Side-chain swaps in a minibinder against a Coprobacillaceae signal transducing protein

A tryptophan, set in a helix between two methionines, was the most distinctive residue of the site chosen on this signal transducing protein from Coprobacillaceae. Glutamates and nonpolar loop residues lay around it, and an 86-residue minibinder faced the site with its second and third helices. Every structure described here, and every gain, loss or tie, was computed rather than measured.

Target sequence, possibly one domain of the protein: MYYCERCRALNENDCCDICGKSHLREVEPDDECFLIEKEVMWAEMLIEVLENNQIPYTYTTSMGAGMALKVGPLFERYQIFVPYAYIEQARDCVRTLFKEESEKNLD

Starting binder: VDERKRARARFRRELEEMIKKIRELMKEVELSEEQKREIRRFLDFVKKYVENGDDEGDALFPAIYRVIKRLAKRLKIIKAYAKMRQ

Structure prediction before any mutation:
């Protein structure tokens, strides 16, 4: 498994699928790996789950669709990262928490 | 009935009341269609989680409660700013 330091993301190949950087290095257990990006409500839920499972994490935020409101980041997007040592455990949390989103349950 | 079941029933009622309040706030606040869609998807998730949860499903109730309260606060802030512009 390879790691892109620029994108902070895992790659199966030694070329980054996001930025195109070649000759990626192999990932190390402490590398902070991109897990998922979600709107604030979903991100807050996932963070609570990660904390309950004692999984270390970090995050960054970016302005989402709420930027035009000028009242602050109501619907920021969160990019959540976990150490590679925890990536499989964190992915299980994501799958369990968001299983309904992968199903076709329409209003 | 045991104390855990009574606590769960109270928590479910509180969440349902908060969901109703959020839906009313959404009618009073100017939101984009994307924002409305994301809020509705989240509320549907919470409702299904509460309805379909077993004994282990209680683990997320405190987290859900906190996130729902933050959402209601955010909507009230948007409503307050809209009134200031009138």
């Amino acid at each position: 498994m390879y790691y892109c330091e620029r994108c902070r993301a895992l790659n199966e190949n030694d070329c980054c699928d996001i930025c195109g950087k070649s000759h990626l290095r192999e990932v190390e257990p402490d590398d902070e790996c991109f897990l998922i990006e979600k709107e604030v409500m979903w991100a807050e839920m996932l963070i609570e789950v990660l904390e309950n499972n004692q999984i270390p994490y970090t995050y960054t935020t970016s302005m989402g669709a709420g930027m035009a409101l000028k009242v602050g980041p109501l619907f920021e997007r969160y990019q959540i990262f976990v150490p590679y040592a925890y990536i499989e455990q964190a992915r299980d949390c994501v799958r369990t928490l968001f299983k309904e989103e992968s199903e076709k349950n329409l209003d | 009935v045991d104390e855990r079941k009574r606590a769960r029933a109270r928590f479910r009622r509180e969440l349902e009341e908060m969901i109703k309040k959020i839906r009313e706030l959404m009618k009073e606040v100017e939101l984009s269609e994307e924002q409305k869609r994301e809020i509705r998807r989240f509320l549907d998730f919470v409702k299904k989680y509460v309805e379909n949860g077993d004994d282990e499903g209680d683990a997320l109730f405190p987290a859900i409660y906190r996130v729902i309260k933050r959402l209601a606060k955010r909507l009230k802030i948007i409503k307050a700013y809209a009134k200031m512009r009138q």

Each trial made one or two swaps in the binder and was compared with the template, meaning the best design up to that point. The starting binder was the first template.

Trial 1. Ile39Leu/Phe42Val likely made a far poorer binder than the template. In helix 2, Ile39 had rested on the target's Met41 and Phe75, and Phe42 had covered its Met41, Trp42 and Met45. The variant could not be placed reliably on the target. Valine probably left much of that nonpolar surface uncovered, though the reshaped side chain at 39 may have contributed.

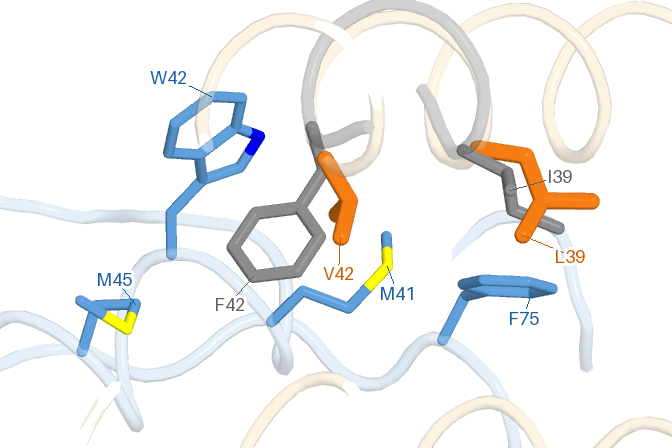
Ile39Leu/Phe42Val laid onto the template's pose near target Met41, Trp42, Met45 and Phe75, with old side chains gray, new ones orange and target residues blue. Throughout, dashed lines are the polar contacts of just the one model drawn; only those that persist from model to model count as bonds in the text.

Trial 2. When Val67Arg was put into the binder, predicted affinity fell steeply. Val67, in helix 3, had sat against the target's Met41, Glu44 and Met45. No dependable model of the complex emerged, suggesting that a long, charged side chain did not fit beside the methionines, even with a glutamate nearby.

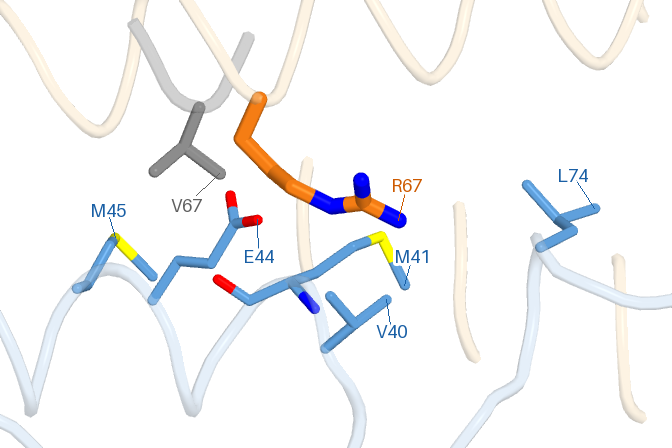
Val67Arg with target Met41, Glu44 and Met45.

Trial 3. Arg66Lys/Ile78Tyr was predicted to leave binding about unchanged. Both positions lay in helix 3. Lysine kept the positive charge and the salt bridge to the target's Glu48. Tyrosine settled against the target's Leu69 and Leu74, which isoleucine had only grazed, but the pair brought no net benefit and was not kept.

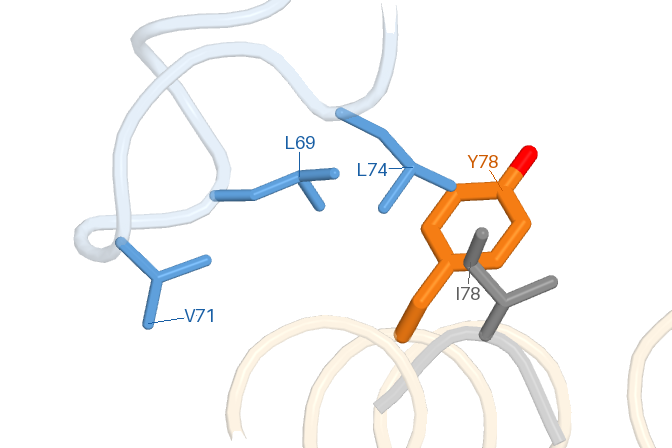
Ile78Tyr with target Leu69, Val71 and Leu74.

Trial 4. Glu38Ser gave a binder likely on par with the template. Glu38, in helix 2, had lain against the target's Glu39 and hydrogen-bonded to its Trp42. Serine instead hydrogen-bonded to that glutamate and touched the target's Phe75, apparently an even exchange of polar partners.

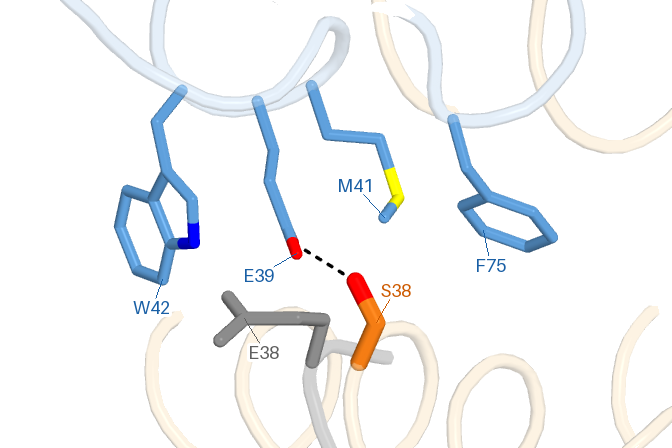
Glu38Ser with target Glu39, Trp42 and Phe75.

Trial 5. With Glu38Asp/Arg66Thr in the binder, predicted affinity held. The shorter aspartate lost the hydrogen bond to the target's Trp42 and sat near the like charge of its Glu39. Threonine still touched the target's Glu48 but could form no salt bridge. Neither lost bond seemed essential to this template.

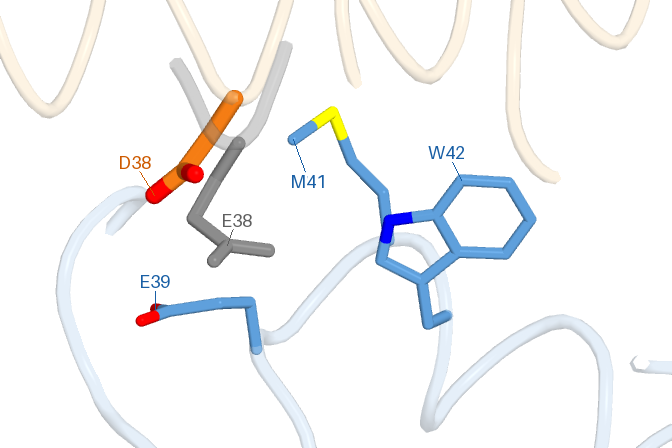
Glu38Asp with target Glu39, Met41 and Trp42.

Trial 6. Phe42Pro/Phe45Leu was predicted to weaken binding greatly, and the position of the binder became uncertain. The swaps removed both helix 2 rings that had met the target's Trp42; Phe45 had also reached its Leu97. Proline lacks the backbone NH that a helix needs, so distortion may have compounded the lost packing.

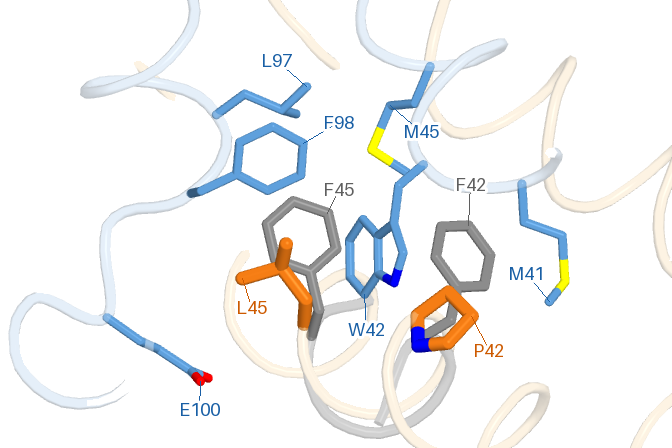
Phe42Pro/Phe45Leu with target Met41, Trp42, Met45 and Leu97.

Trial 7. Ser32Thr left the binder likely level with the template. Neither residue, in the loop before helix 2, made lasting contact with the target. The hydrogen bond from the binder's Glu38 to the target's Trp42 disappeared, again at no evident cost.

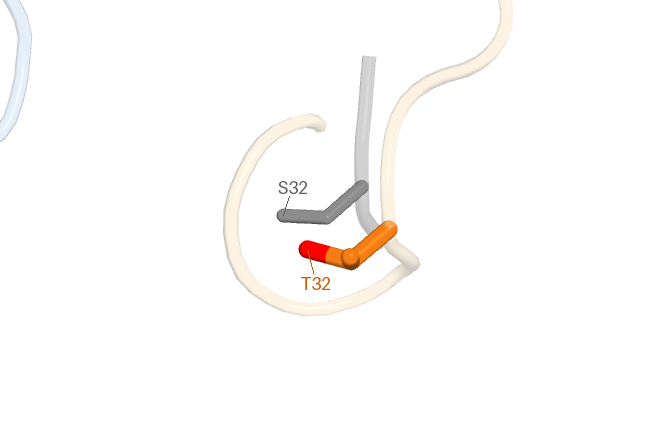
Ser32Thr, with no target residue close enough to be drawn.

Trial 8. When Arg41Tyr was introduced, modelled affinity stayed about the same. Arg41, in helix 2, had formed a salt bridge with the target's Glu101, whereas tyrosine merely brushed its Trp42. The starting template evidently did not depend on that bridge.

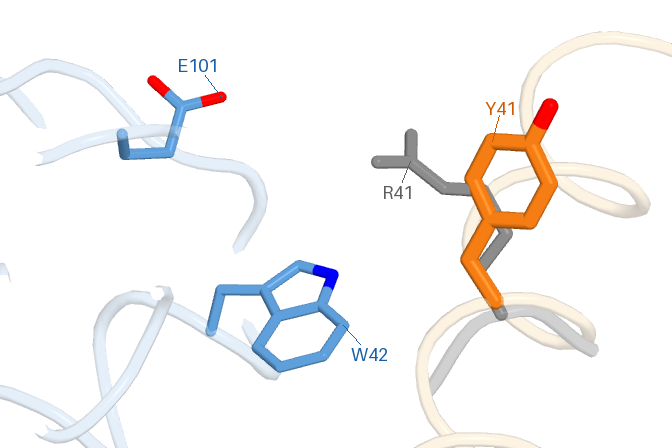
Arg41Tyr with target Trp42 and Glu101.

Trial 9. Ala63Glu/Arg74Tyr was predicted to weaken binding severely, leaving no trustworthy arrangement of the two chains. In helix 3, Ala63 had touched the target's Glu48, while Arg74 had paired with its Glu44 and leaned on its Leu74. Adding an acid and removing a base opposite these glutamates plausibly created repulsion, but the shares of the two swaps could not be separated.

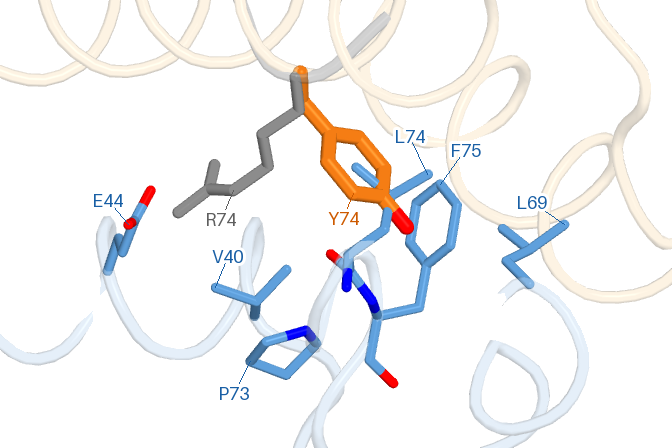
Arg74Tyr laid onto the template's pose near target Glu44 and Leu74.

Trial 10. Leu71Lys likely produced a much poorer binder. Leu71, in helix 3, had packed against the target's Met41, and the variant found no well-defined fit. Burying a charged amine against methionine is costly, which probably explained the loss.

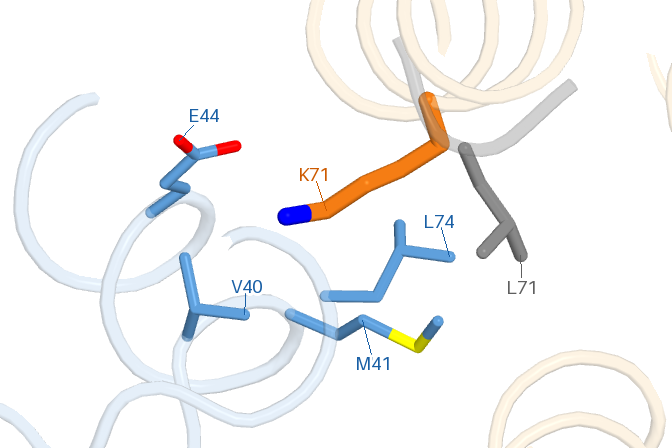
Leu71Lys with target Val40, Met41 and Glu44.

Trial 11. With Glu34Lys/Arg74Ala in place, predicted affinity fell, and the complex could not be modelled with confidence. Lysine in helix 2 removed a negative charge near the target's Glu39, which should in principle have helped. Alanine, however, could replace neither Arg74's salt bridge to the target's Glu44 nor its contact with the target's Leu74. That made it the likelier cause, although it was not tested alone.

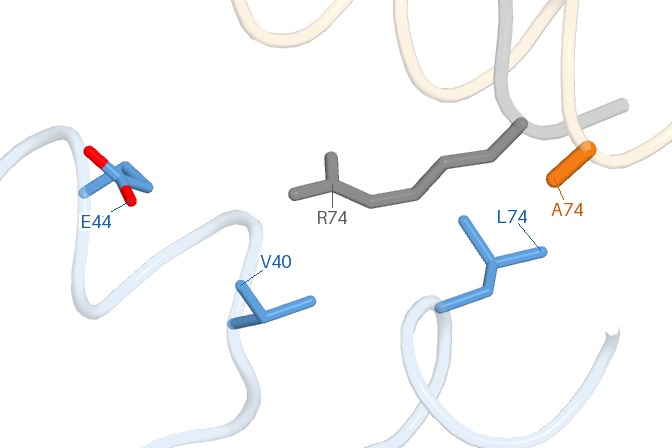
Arg74Ala with target Val40, Glu44 and Leu74.

Trial 12. Phe42Arg was predicted to weaken binding sharply, with no credible binding geometry. This swap isolated the position altered in trials 1 and 6. The poor results with valine, proline and now arginine all suggested that the target's Met41, Trp42 and Met45 needed a broad nonpolar partner here.

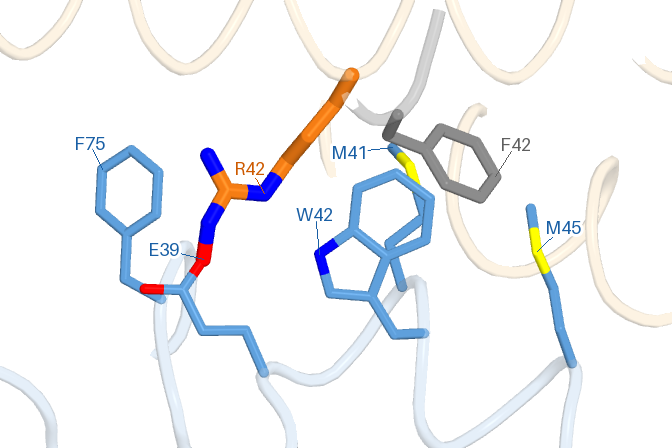
Phe42Arg with target Met41, Trp42 and Met45.

Trial 13. Ile64Trp/Leu71Trp likely gave a far weaker binder than the template. In helix 3, Ile64 had contacted the target's Met45, and Leu71 its Met41. The variant had no reliable placement. Tryptophan preserved much of the nonpolar character, so excess bulk at one or both positions was the probable fault.

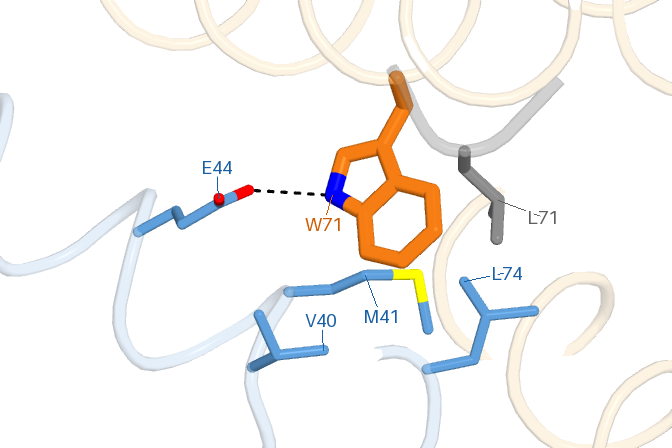
Leu71Trp with target Val40, Met41 and Glu44.

Trial 14. When Val67Gly/Leu71Val was put into the binder, predicted affinity rose. Glycine gave up valine's contacts with the target's Glu44 and Met45 and only skimmed its Met41. The binder's new Val71 retained that methionine and also reached the target's Phe75. The binder shifted, bringing its Gln35 onto the target's Leu74 and its Leu60 onto the target's Val49, while its Arg66 lost the bridge to Glu48. Smaller side chains may have let helix 3 seat more comfortably, but the credit belonged to the pair. This variant became the template.

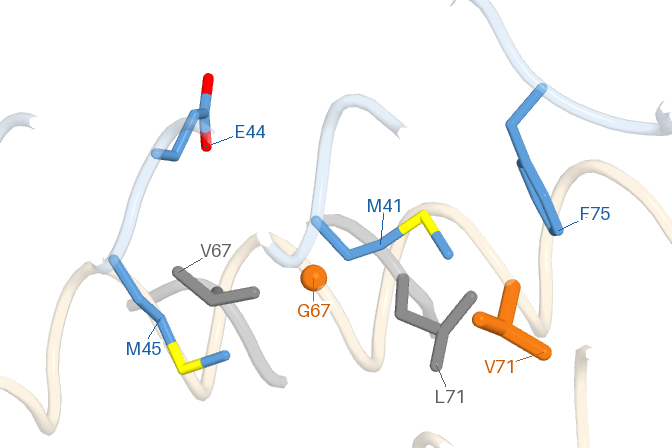
Val67Gly/Leu71Val with target Met41, Glu44, Met45 and Phe75.

Trial 15. Arg41His/Ile64Tyr was predicted to weaken binding. Histidine stayed against the target's Trp42 but lost arginine's salt bridge to its Glu101. Tyrosine kept isoleucine's contact with the target's Met45 and reached its Leu97, hydrogen-bonding to the backbone there. The binder moved again, and its Gln35 left the target's Gly72 and Leu74. Either the lost charge pair or displacement by the larger ring could have outweighed the new bond.

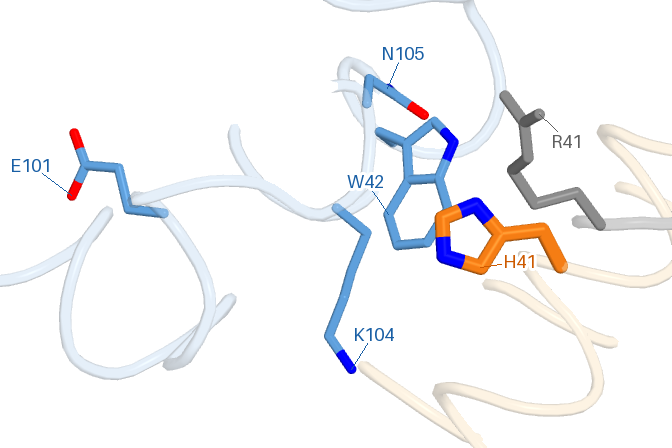
Arg41His with target Trp42, Glu101 and Lys104.

Trial 16. Val71Asn likely made the binder much poorer, and its position on the target was unresolved. The binder's Val71 had nestled against the target's Met41 and Phe75. Asparagine is similar in size but polar, so this result, like that with lysine, pointed to a need for a hydrophobic side chain.

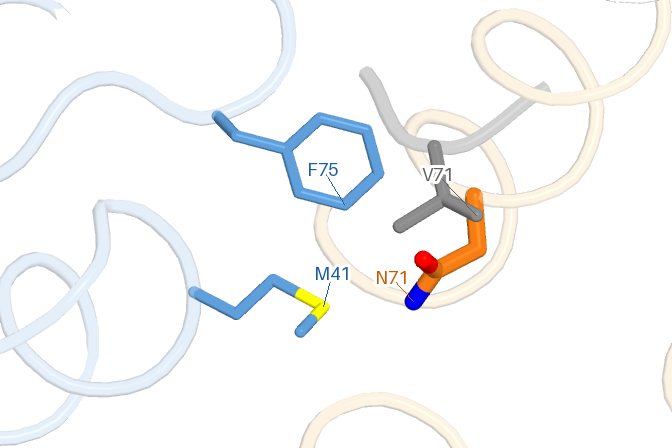
Val71Asn with target Met41 and Phe75.

Trial 17. On adding Ala63Val, computed affinity rose. In this template, alanine had touched only the target's Met45, whereas valine also reached its Glu48 and Val49. The binder resettled, with its Leu31 and Gln35 on the target's Phe75. The added methyl groups probably filled spare room along the target helix, without the charge that glutamate had brought in trial 9. The swap was carried forward.

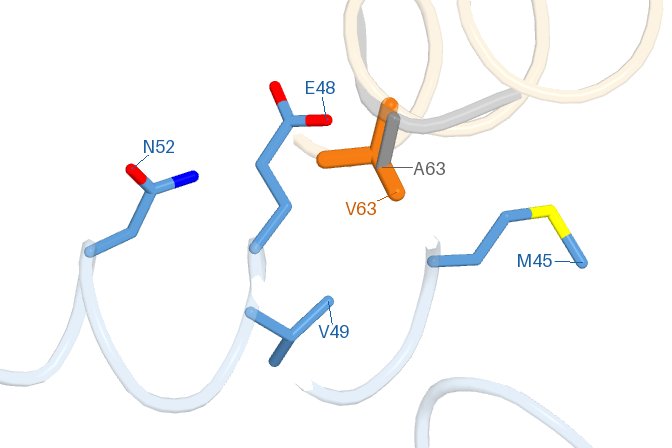
Ala63Val, with the old binder laid onto the new pose, near target Met45, Glu48 and Val49.

Trial 18. Phe45Tyr/Tyr49Met was predicted to strengthen binding. Tyr45 kept phenylalanine's contacts with the target's Trp42 and Met45, traded packing on its Leu97 and Phe98 for Glu100 and Glu101, and hydrogen-bonded to the Leu97 backbone. Further along helix 2, Met49 lay against the target's Lys99 and Glu100, where the old tyrosine had made no stable contact. The binder's Arg41 also gained packing on the target's Trp42 and Glu101. Together the swaps seemed to secure the target's loop beyond Phe98, and both entered the template.

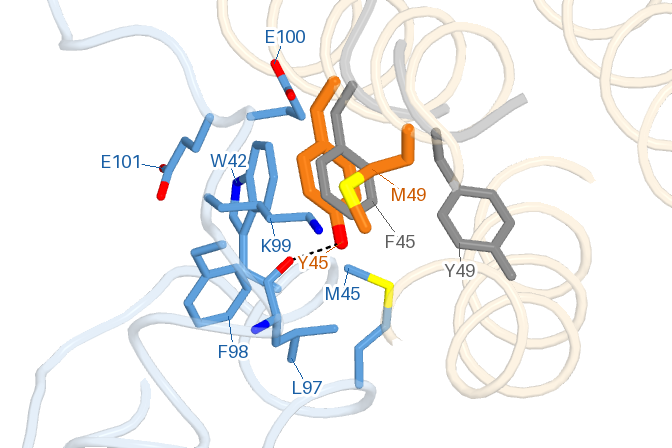
Phe45Tyr/Tyr49Met with target Trp42, Met45, Leu97, Lys99, Glu100 and Glu101.

Trial 19. Arg41Phe likely gave a far poorer binder than the template. Arginine now lay along the target's Trp42 and Lys104, formed a salt bridge with its Glu101 and hydrogen-bonded to its Ser102 backbone. Phenylalanine kept only the tryptophan contact, and the binder's Glu38 lost its hold on the target's Glu39, Met41 and Trp42. Since tyrosine had been tolerated in trial 8, the arginine had probably grown in importance as the binder engaged this loop.

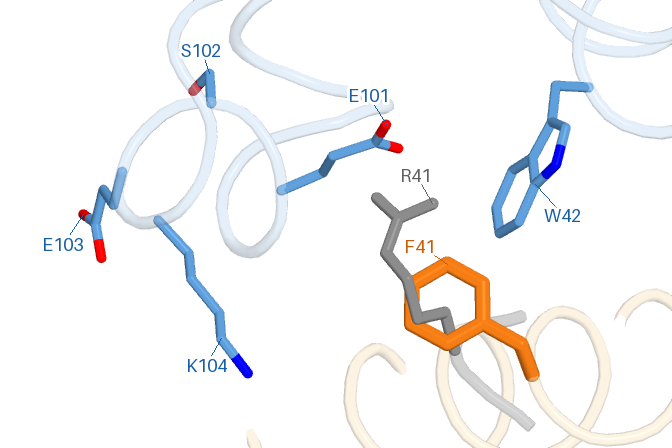
Arg41Phe with target Trp42, Glu101, Ser102 and Lys104.

The best design was therefore that of trial 18, carrying Phe45Tyr/Tyr49Met/Ala63Val/Val67Gly/Leu71Val. It was predicted to bind far better than the starting binder, and its interface was modelled with confidence.

Final binder: VDERKRARARFRRELEEMIKKIRELMKEVELSEEQKREIRRFLDYVKKMVENGDDEGDALFPVIYRGIKRVAKRLKIIKAYAKMRQ

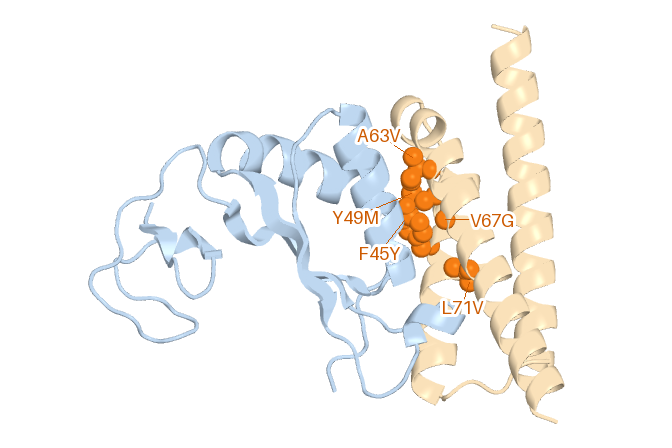
The whole final complex, with the target pale blue, the binder pale orange and the side chains that differ from the start as orange spheres.

The predictions favored a closely fitted nonpolar center over the target's Met41, Trp42 and Met45. In the binder, this meant phenylalanine at 42, with isoleucine retained at 39, valine at 63, and a compact hydrophobic residue at 71 paired with glycine at 67. At the edge, they favored Tyr45 together with Met49 to engage the target from Leu97 to Glu101. Arginine at 41 suited the target's Glu101 and the nearby backbone, and arginine at 74 appeared to suit its Glu44. Binder positions 32, 38, 66 and 78 were more forgiving, at least in the starting template.

The predictions disfavored charge at binder positions 42, 67 and 71, a polar residue at 71, and an aromatic replacement for Arg41 once the loop was engaged. Paired swaps also cautioned, less conclusively, against large rings at 64 and 71, proline within helix 2, and an acid facing the target's Glu48.